Designing a minibinder for the G domain of bovine GTP-binding protein 8

A site made mostly of loops poses a mixed chemical problem. Its exposed backbone groups and polar side chains need partners to replace the water they lose on binding, while its proline and phenylalanine rings offer nonpolar surface to cover. The target here is such a site on the EngB-type G domain of GTP-binding protein 8 from Bos taurus, and an 81-residue minibinder meets it with two helices. All structures are computed, and every verdict on binding comes from a predicted score for the interface, not from a measurement.

Target sequence: HRPEVCFIGRSNVGKSSLIKALFSLAPEVEVRVSKKPGHTKKLNFYKVGKYFTLVDMPGYGYRAPEDFVDMVETYLKERKNLMRTFLLVDSVVGIQKADNIAIEMCEEFALPYVMVLTKIDKPSKGHLLKQVLQIQKFVDTKTQGCFPQLFPVSAMTYSGIHLLRCFIADITGN

Starting binder: MEESEKMLEKLIKERAKVIRKENKVLKKIAELGDKFYDELMAEYNELTKEQYKITKKYVEVKQKYNREKREWAKRNGKPNQ

Predicted structure:
């Protein structure tokens, strides 16, 4: 019955740094690591007090996207308490081809998801604006199940972290 | 299953309609921003809330549709899709 949220994204999108930033002043966090037999990739389960669990999926890339989809399918297919999937997109490069596989998976499996735009301290303000607009257009024209909120964040400057925490607390009933 | 498909089609159309209204308001903000900014922004925010509700319903109905599809496949001996 514990509510769950899931973080997915390309390798090197800044997922680990964001998770650390999210928990920097958080309640006690317990970590459990699960490894699917026959795979080198690991799943991290972050139990945040008695409030919720954050599921950290391994990063994906162009190589072996089927392994990523199979792992997510095995894990999430029977989950009833997944409140939201957070798809991380690097603000420097925007949505990449490998992200389309994750997006198609979310749409097919009806996973409720939103986009998180990471590393917003790195691009210029003009470039960041372009990426935000491109992502909004993508959500509107290429998805049906992506929620319209966008979370621009920086784990380096802590920009946007408080709002993301508040959103997670809200969707998990905390 | 047939009812779920019809509902998904309806929700897709309703979402598209709301998005068109949002784009119209955004265009007005770009053209008239200073004069009516607060009023236009309030209208945009209400449309975004409506889009959120439609997306939430869509996910719920899609999950139901997916369950119905799996159960039908099991009874007919087909592998999961």
């Amino acid at each position: 019955h514990r509510p769950e949220v899931c973080f997915i994204g390309r390798s090197n999108v800044g997922k680990s740094s964001l998770i650390k930033a999210l928990f920097s002043l958080a309640p006690e966090v317990e970590v459990r690591v699960s490894k699917k037999p026959g795979h080198t990739k690991k799943l991290n389960f972050y139990k945040v007090g008695k409030y919720f669990t954050l599921v950290d999926m391994p990063g994906y890339g162009y190589r072996a996207p089927e392994d990523f989809v199979d792992m997510v399918e095995t894990y999430l297919k029977e989950r009833k308490n997944l409140m939201r999937t957070f798809l991380l997109v690097d603000s420097v490069v925007g949505i990449q081809k490998a992200d389309n596989i994750a997006i198609e998976m979310c749409e097919e499996f009806a996973l409720p998801y939103v986009m998180v735009l990471t590393k917003i301290d790195k691009p210029s303000k003009g470039h960041l604006l372009k990426q935000v607009l491109q992502i909004q257009k993508f959500v509107d024209t290429k998805t049906q199940g992506c929620f319209p909120q966008l979370f621009p964040v920086s784990a380096m400057t802590y920009s946007g972290i408080h709002l993301l925490r508040c959103f997670i607390a809200d969707i998990t009933g905390n | 299953m047939e009812e779920s498909e019809k509902m998904l089609e309806k929700l897709i159309k309703e979402r598209a309609k709301v998005i068109r209204k949002e784009n119209k308001v955004l265009k007005k903000i770009a053209e008239l921003g200073d004069k009516f900014y607060d009023e236009l922004m309030a209208e945009y925010n209400e449309l975004t809330k409506e889009q959120y509700k439609i997306t939430k319903k869509y996910v719920e109905v899609k999950q139901k549709y997916n369950r119905e599809k799996r159960e039908w496949a099991k009874r007919n001996g087909k592998p999961n899709q």

In the starting model, the binder's first helix lies against the target from Val139 to Gln144. Its second helix follows the target loop from Gln144 to Gln149 and extends to target Pro112, Ala110 and Glu108. Each mutant is made from the current lead and compared with it, beginning with this design.

1. Arg70Asp, in the binder's second helix, leaves predicted binding about the same. Neither arginine nor aspartate holds a steady contact with the target here, which may be why reversing the charge matters so little. Elsewhere, binder Arg15 gains contact with target Asp140, and binder Tyr52 loses its hydrogen bond to target Arg84. The starting design remains the current lead.

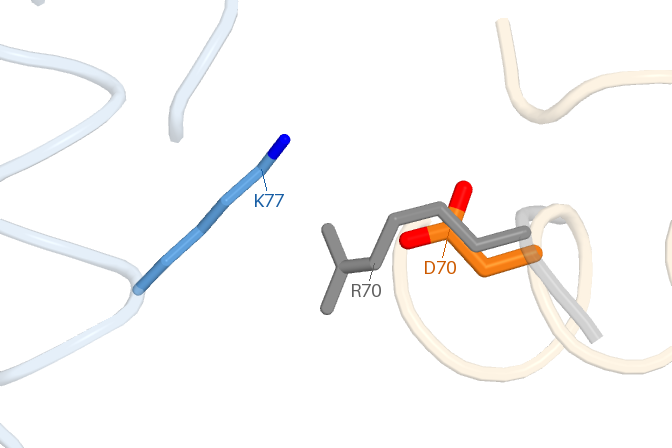
Arg70Asp near target Lys77, with the old side chain in gray, the new one in orange and the target in blue. Only one of the repeated predictions is pictured each time, with dashes for its possible hydrogen bonds; only those that persist from model to model count as bonds in the text.

2. Tyr58Asn brings a large predicted loss. The tyrosine, on the second helix, rests against target Gln144 and Gly145, whereas the mutant cannot be placed on the target with confidence. Glycine leaves the backbone open to a flat ring, and asparagine is probably too small and polar to cover that surface. Tyr58 stays.

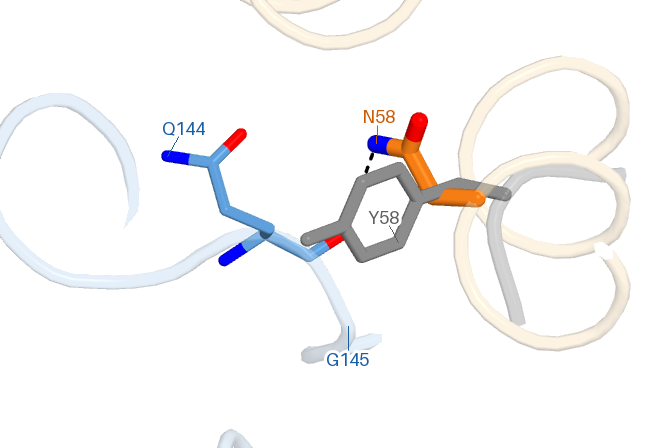
Tyr58Asn with target Gln144 and Gly145.

3. With Arg15Ile, in the first helix, predicted binding is far weaker. The arginine hydrogen-bonds to the backbone of target Val139, Asp140 and Thr143 and lies against Gln144. The mutant has no reliable bound model, so its contacts cannot be read. An isoleucine side chain is short and donates no hydrogen bonds, so a likely cause is the loss of this backbone anchor. Arg15 is retained.

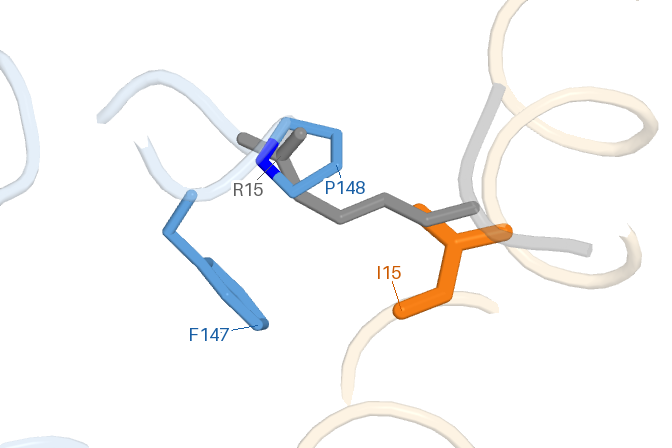
Arg15Ile with target Phe147 and Pro148, the old binder laid onto the new pose.

4. Leu26Lys scores far above the current lead. The leucine, on the first helix, has no consistent target contact, and the lysine only grazes target Gln136. A flexible, charged side chain may suit this position at the rim better than a nonpolar one, but the contacts do not explain so large an effect. This mutant becomes the current lead.

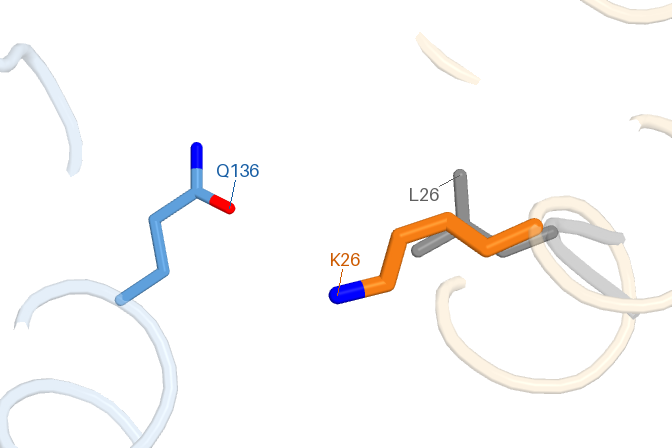
Leu26Lys beside target Gln136.

5. The predicted effect of Lys56Tyr is neutral. At this second-helix position, both side chains lie against target Phe147, and binder Arg15 picks up a contact with target Gln144 in the mutant. An aromatic ring apparently offers Phe147 little that the hydrocarbon stem of lysine does not already supply. The replacement is not carried forward.

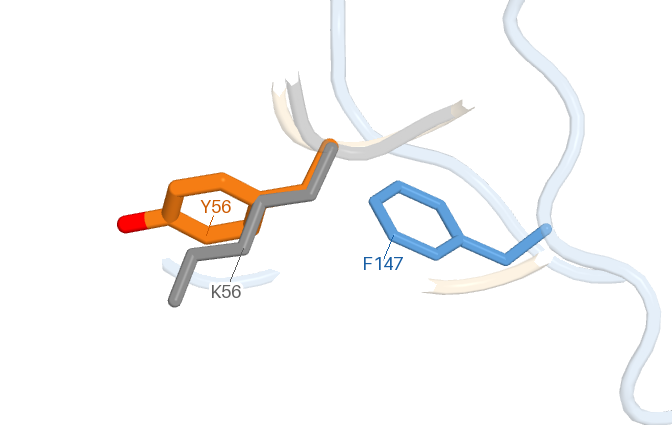
Lys56Tyr beside target Phe147.

6. Tyr52Asp, in the second helix, gives a slight predicted gain. The tyrosine hydrogen-bonds to target Arg84 and contacts Phe147, Pro148 and Gln149. Aspartate gives up the Arg84 bond, still touches Phe147 and Pro148, and forms a hydrogen bond with Gln149. A carboxylate is a good acceptor for a glutamine amide, and this exchange of partners may account for the small advantage. Asp52 joins Lys26 in the current lead.

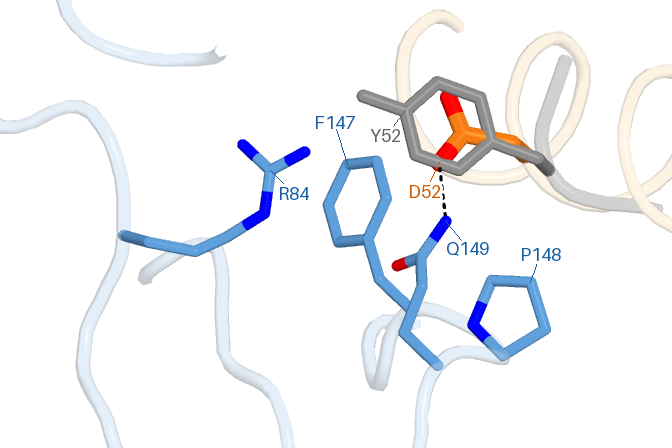
Tyr52Asp among target Arg84, Phe147, Pro148 and Gln149.

7. Arg15Lys is inferior by the score. Arginine bonds to the backbone of target Val139, Asp140 and Thr143, and to the Thr143 side chain. Lysine instead settles against target Gln144, bonding to its backbone and side chain. Binder Asp52 also loses its bond to target Gln149, and binder Tyr58 its contact with target Gly145. Positive charge alone seems insufficient: arginine's broad guanidinium group can span acceptors that a compact amino group cannot. The current lead keeps arginine.

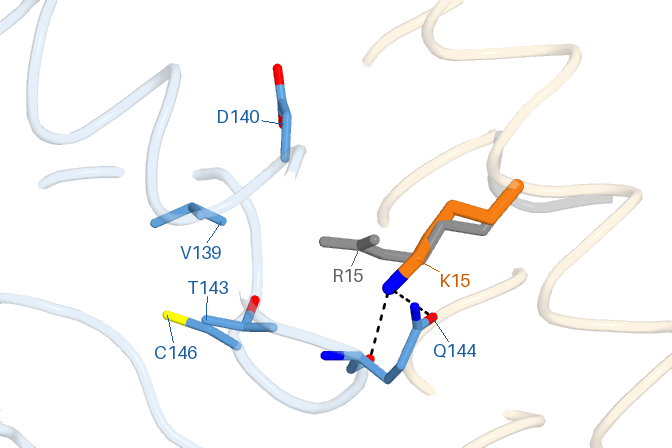
Arg15Lys with target Val139, Asp140, Thr143, Gln144 and Cys146.

8. For Ile19Tyr, the predicted effect is strongly negative. The isoleucine sits one helical turn from binder Arg15 and leans on target Asp140. With tyrosine, the binder's position on the target becomes uncertain. The larger ring may crowd the place where the first helix meets the target, although there is no dependable structure to confirm this. Ile19 is kept.

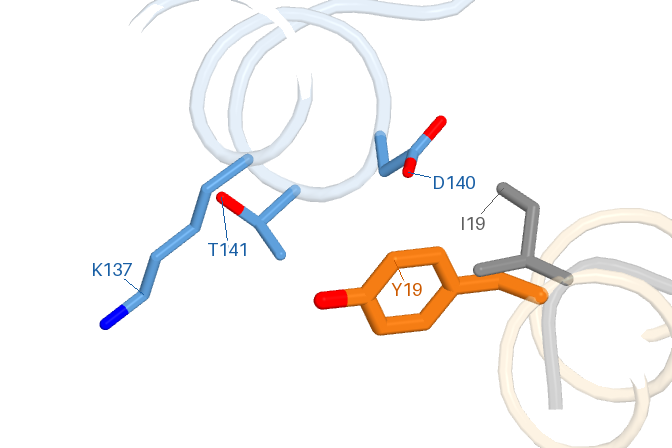
Ile19Tyr with target Lys137, Asp140 and Thr141.

9. Gln51Ile scores about level with the current lead. Either residue touches target Pro148 from the second helix. Elsewhere, binder Arg15 trades its bonds to the target's Val139 and Asp140 backbone and Thr143 side chain for bonds to the backbone of Gln144 and Cys146, and binder Lys69 gains a salt bridge with target Glu108. These shifts may offset one another. Gln51 stays.

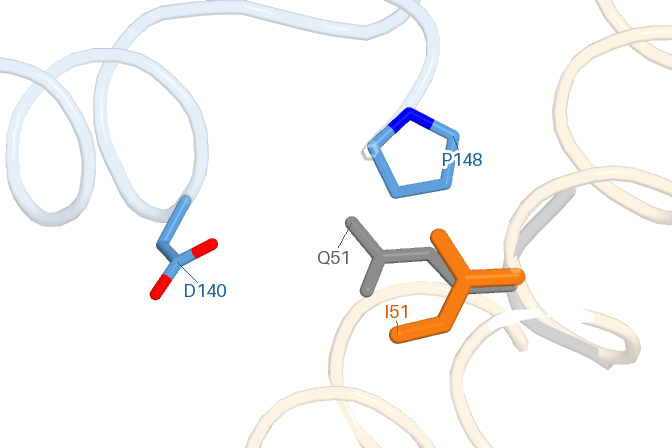
Gln51Ile with target Asp140 and Pro148.

10. Asp52Glu produces neither a clear predicted gain nor a loss. Glutamate keeps aspartate's contacts with target Phe147 and Pro148, along with the hydrogen bond to Gln149. The position appears to accommodate a carboxylate at either length, and the current lead continues with Asp52.

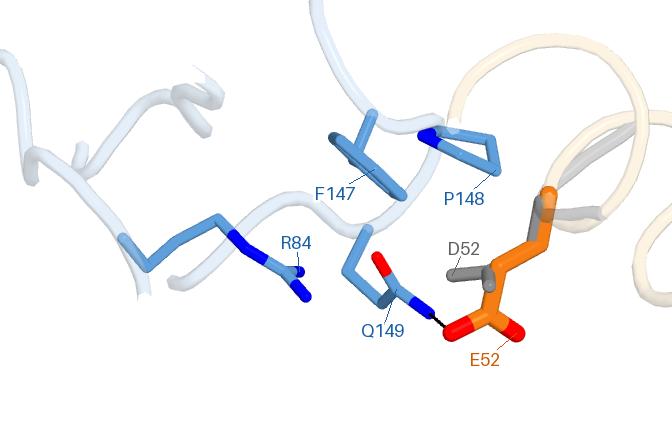
Asp52Glu among target Arg84, Phe147, Pro148 and Gln149.

11. Tyr58Gln makes predicted binding much weaker. The ring that covers target Gln144 and Gly145 is removed, and no trustworthy bound arrangement emerges. Glutamine is longer than asparagine yet fares similarly, which suggests that the loop needs the broad face of tyrosine and that extra reach in an amide is no substitute. The replacement is dropped.

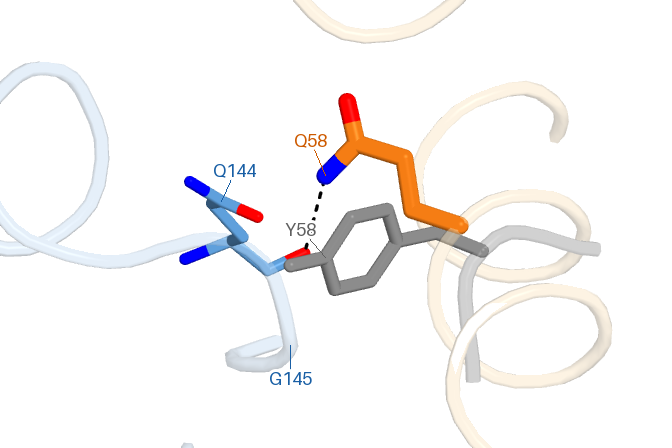
Tyr58Gln with target Gln144 and Gly145.

12. Gln63Val has essentially no predicted effect. The glutamine, on the second helix, rests on target Ala110 and hydrogen-bonds to its backbone, while valine makes only glancing contact with that residue. The bond may be worth little because water can satisfy the same groups, a reminder that a modelled hydrogen bond need not contribute much. The current lead is unchanged.

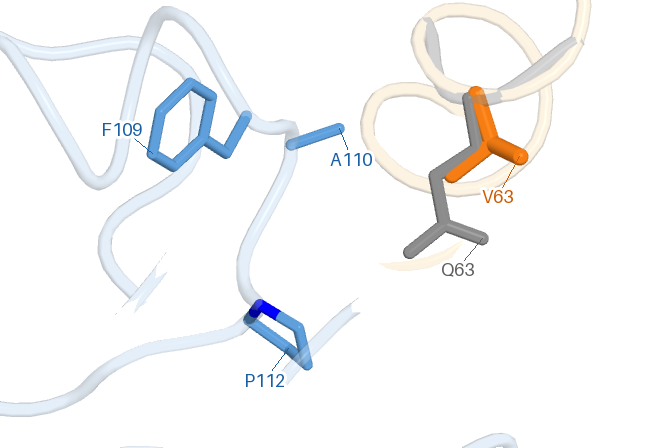
Gln63Val with target Phe109, Ala110 and Pro112.

13. Lys56Gln is slightly superior by the score. Glutamine lies against target Phe147 as lysine does, so the contacts offer no explanation. Removing a positive charge cannot be the whole reason either, since tyrosine also removes it without benefit, albeit in a binder that still has Tyr52. Gln56 is carried into the current lead.

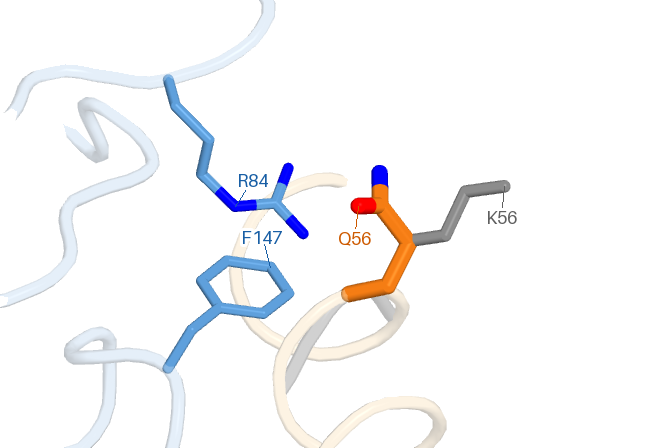
Lys56Gln with target Arg84 and Phe147.

14. Arg15Lys, now in the binder carrying Gln56, scores below the current lead. Lysine keeps a bond to the target's Thr143 backbone and bonds to Gln144, but lacks arginine's bonds to the Val139 and Asp140 backbone and the Thr143 side chain. Binder Tyr58 again loses contact with target Gly145. Binder Arg70 loses both a salt bridge with target Glu78 and a close approach to the like-charged Lys77. The repeated result supports the inference that arginine's shape matters, and Arg15 remains.

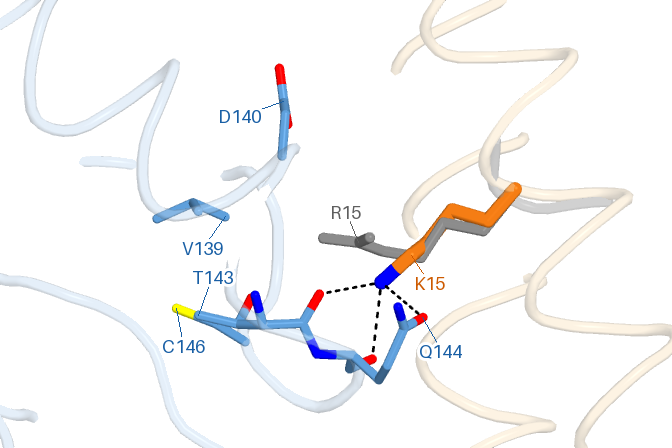
Arg15Lys alongside target Val139, Asp140, Thr143, Gln144 and Cys146.

The best design of the series carries Leu26Lys, Tyr52Asp and Lys56Gln. It scores far above the starting binder, and its interface is predicted with confidence.

Final binder: MEESEKMLEKLIKERAKVIRKENKVKKKIAELGDKFYDELMAEYNELTKEQDKITQKYVEVKQKYNREKREWAKRNGKPNQ

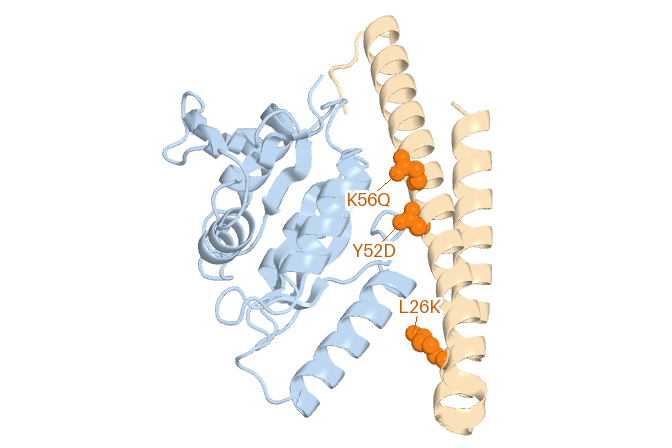
The whole final complex, with the target in pale blue, the binder in pale orange and the side chains that differ from the start as orange spheres.

The predictions favor a binder that grips the target from Val139 to Gly145 through three positions: arginine at 15 to hydrogen-bond to the backbone, a compact nonpolar residue such as isoleucine at 19 against Asp140, and tyrosine at 58 over Gln144 and Gly145. They argue against lysine or isoleucine at 15, a bulky tyrosine at 19, and amide side chains at 58.

Around that core, they strongly favor lysine over leucine at binder position 26, though it scarcely meets the target. Along the target loop from Phe147 to Gln149, they mildly prefer a carboxylate at binder position 52 and glutamine at 56. Binder positions 51, 63 and 70 each tolerate the one replacement tried, so they appear to leave the most freedom.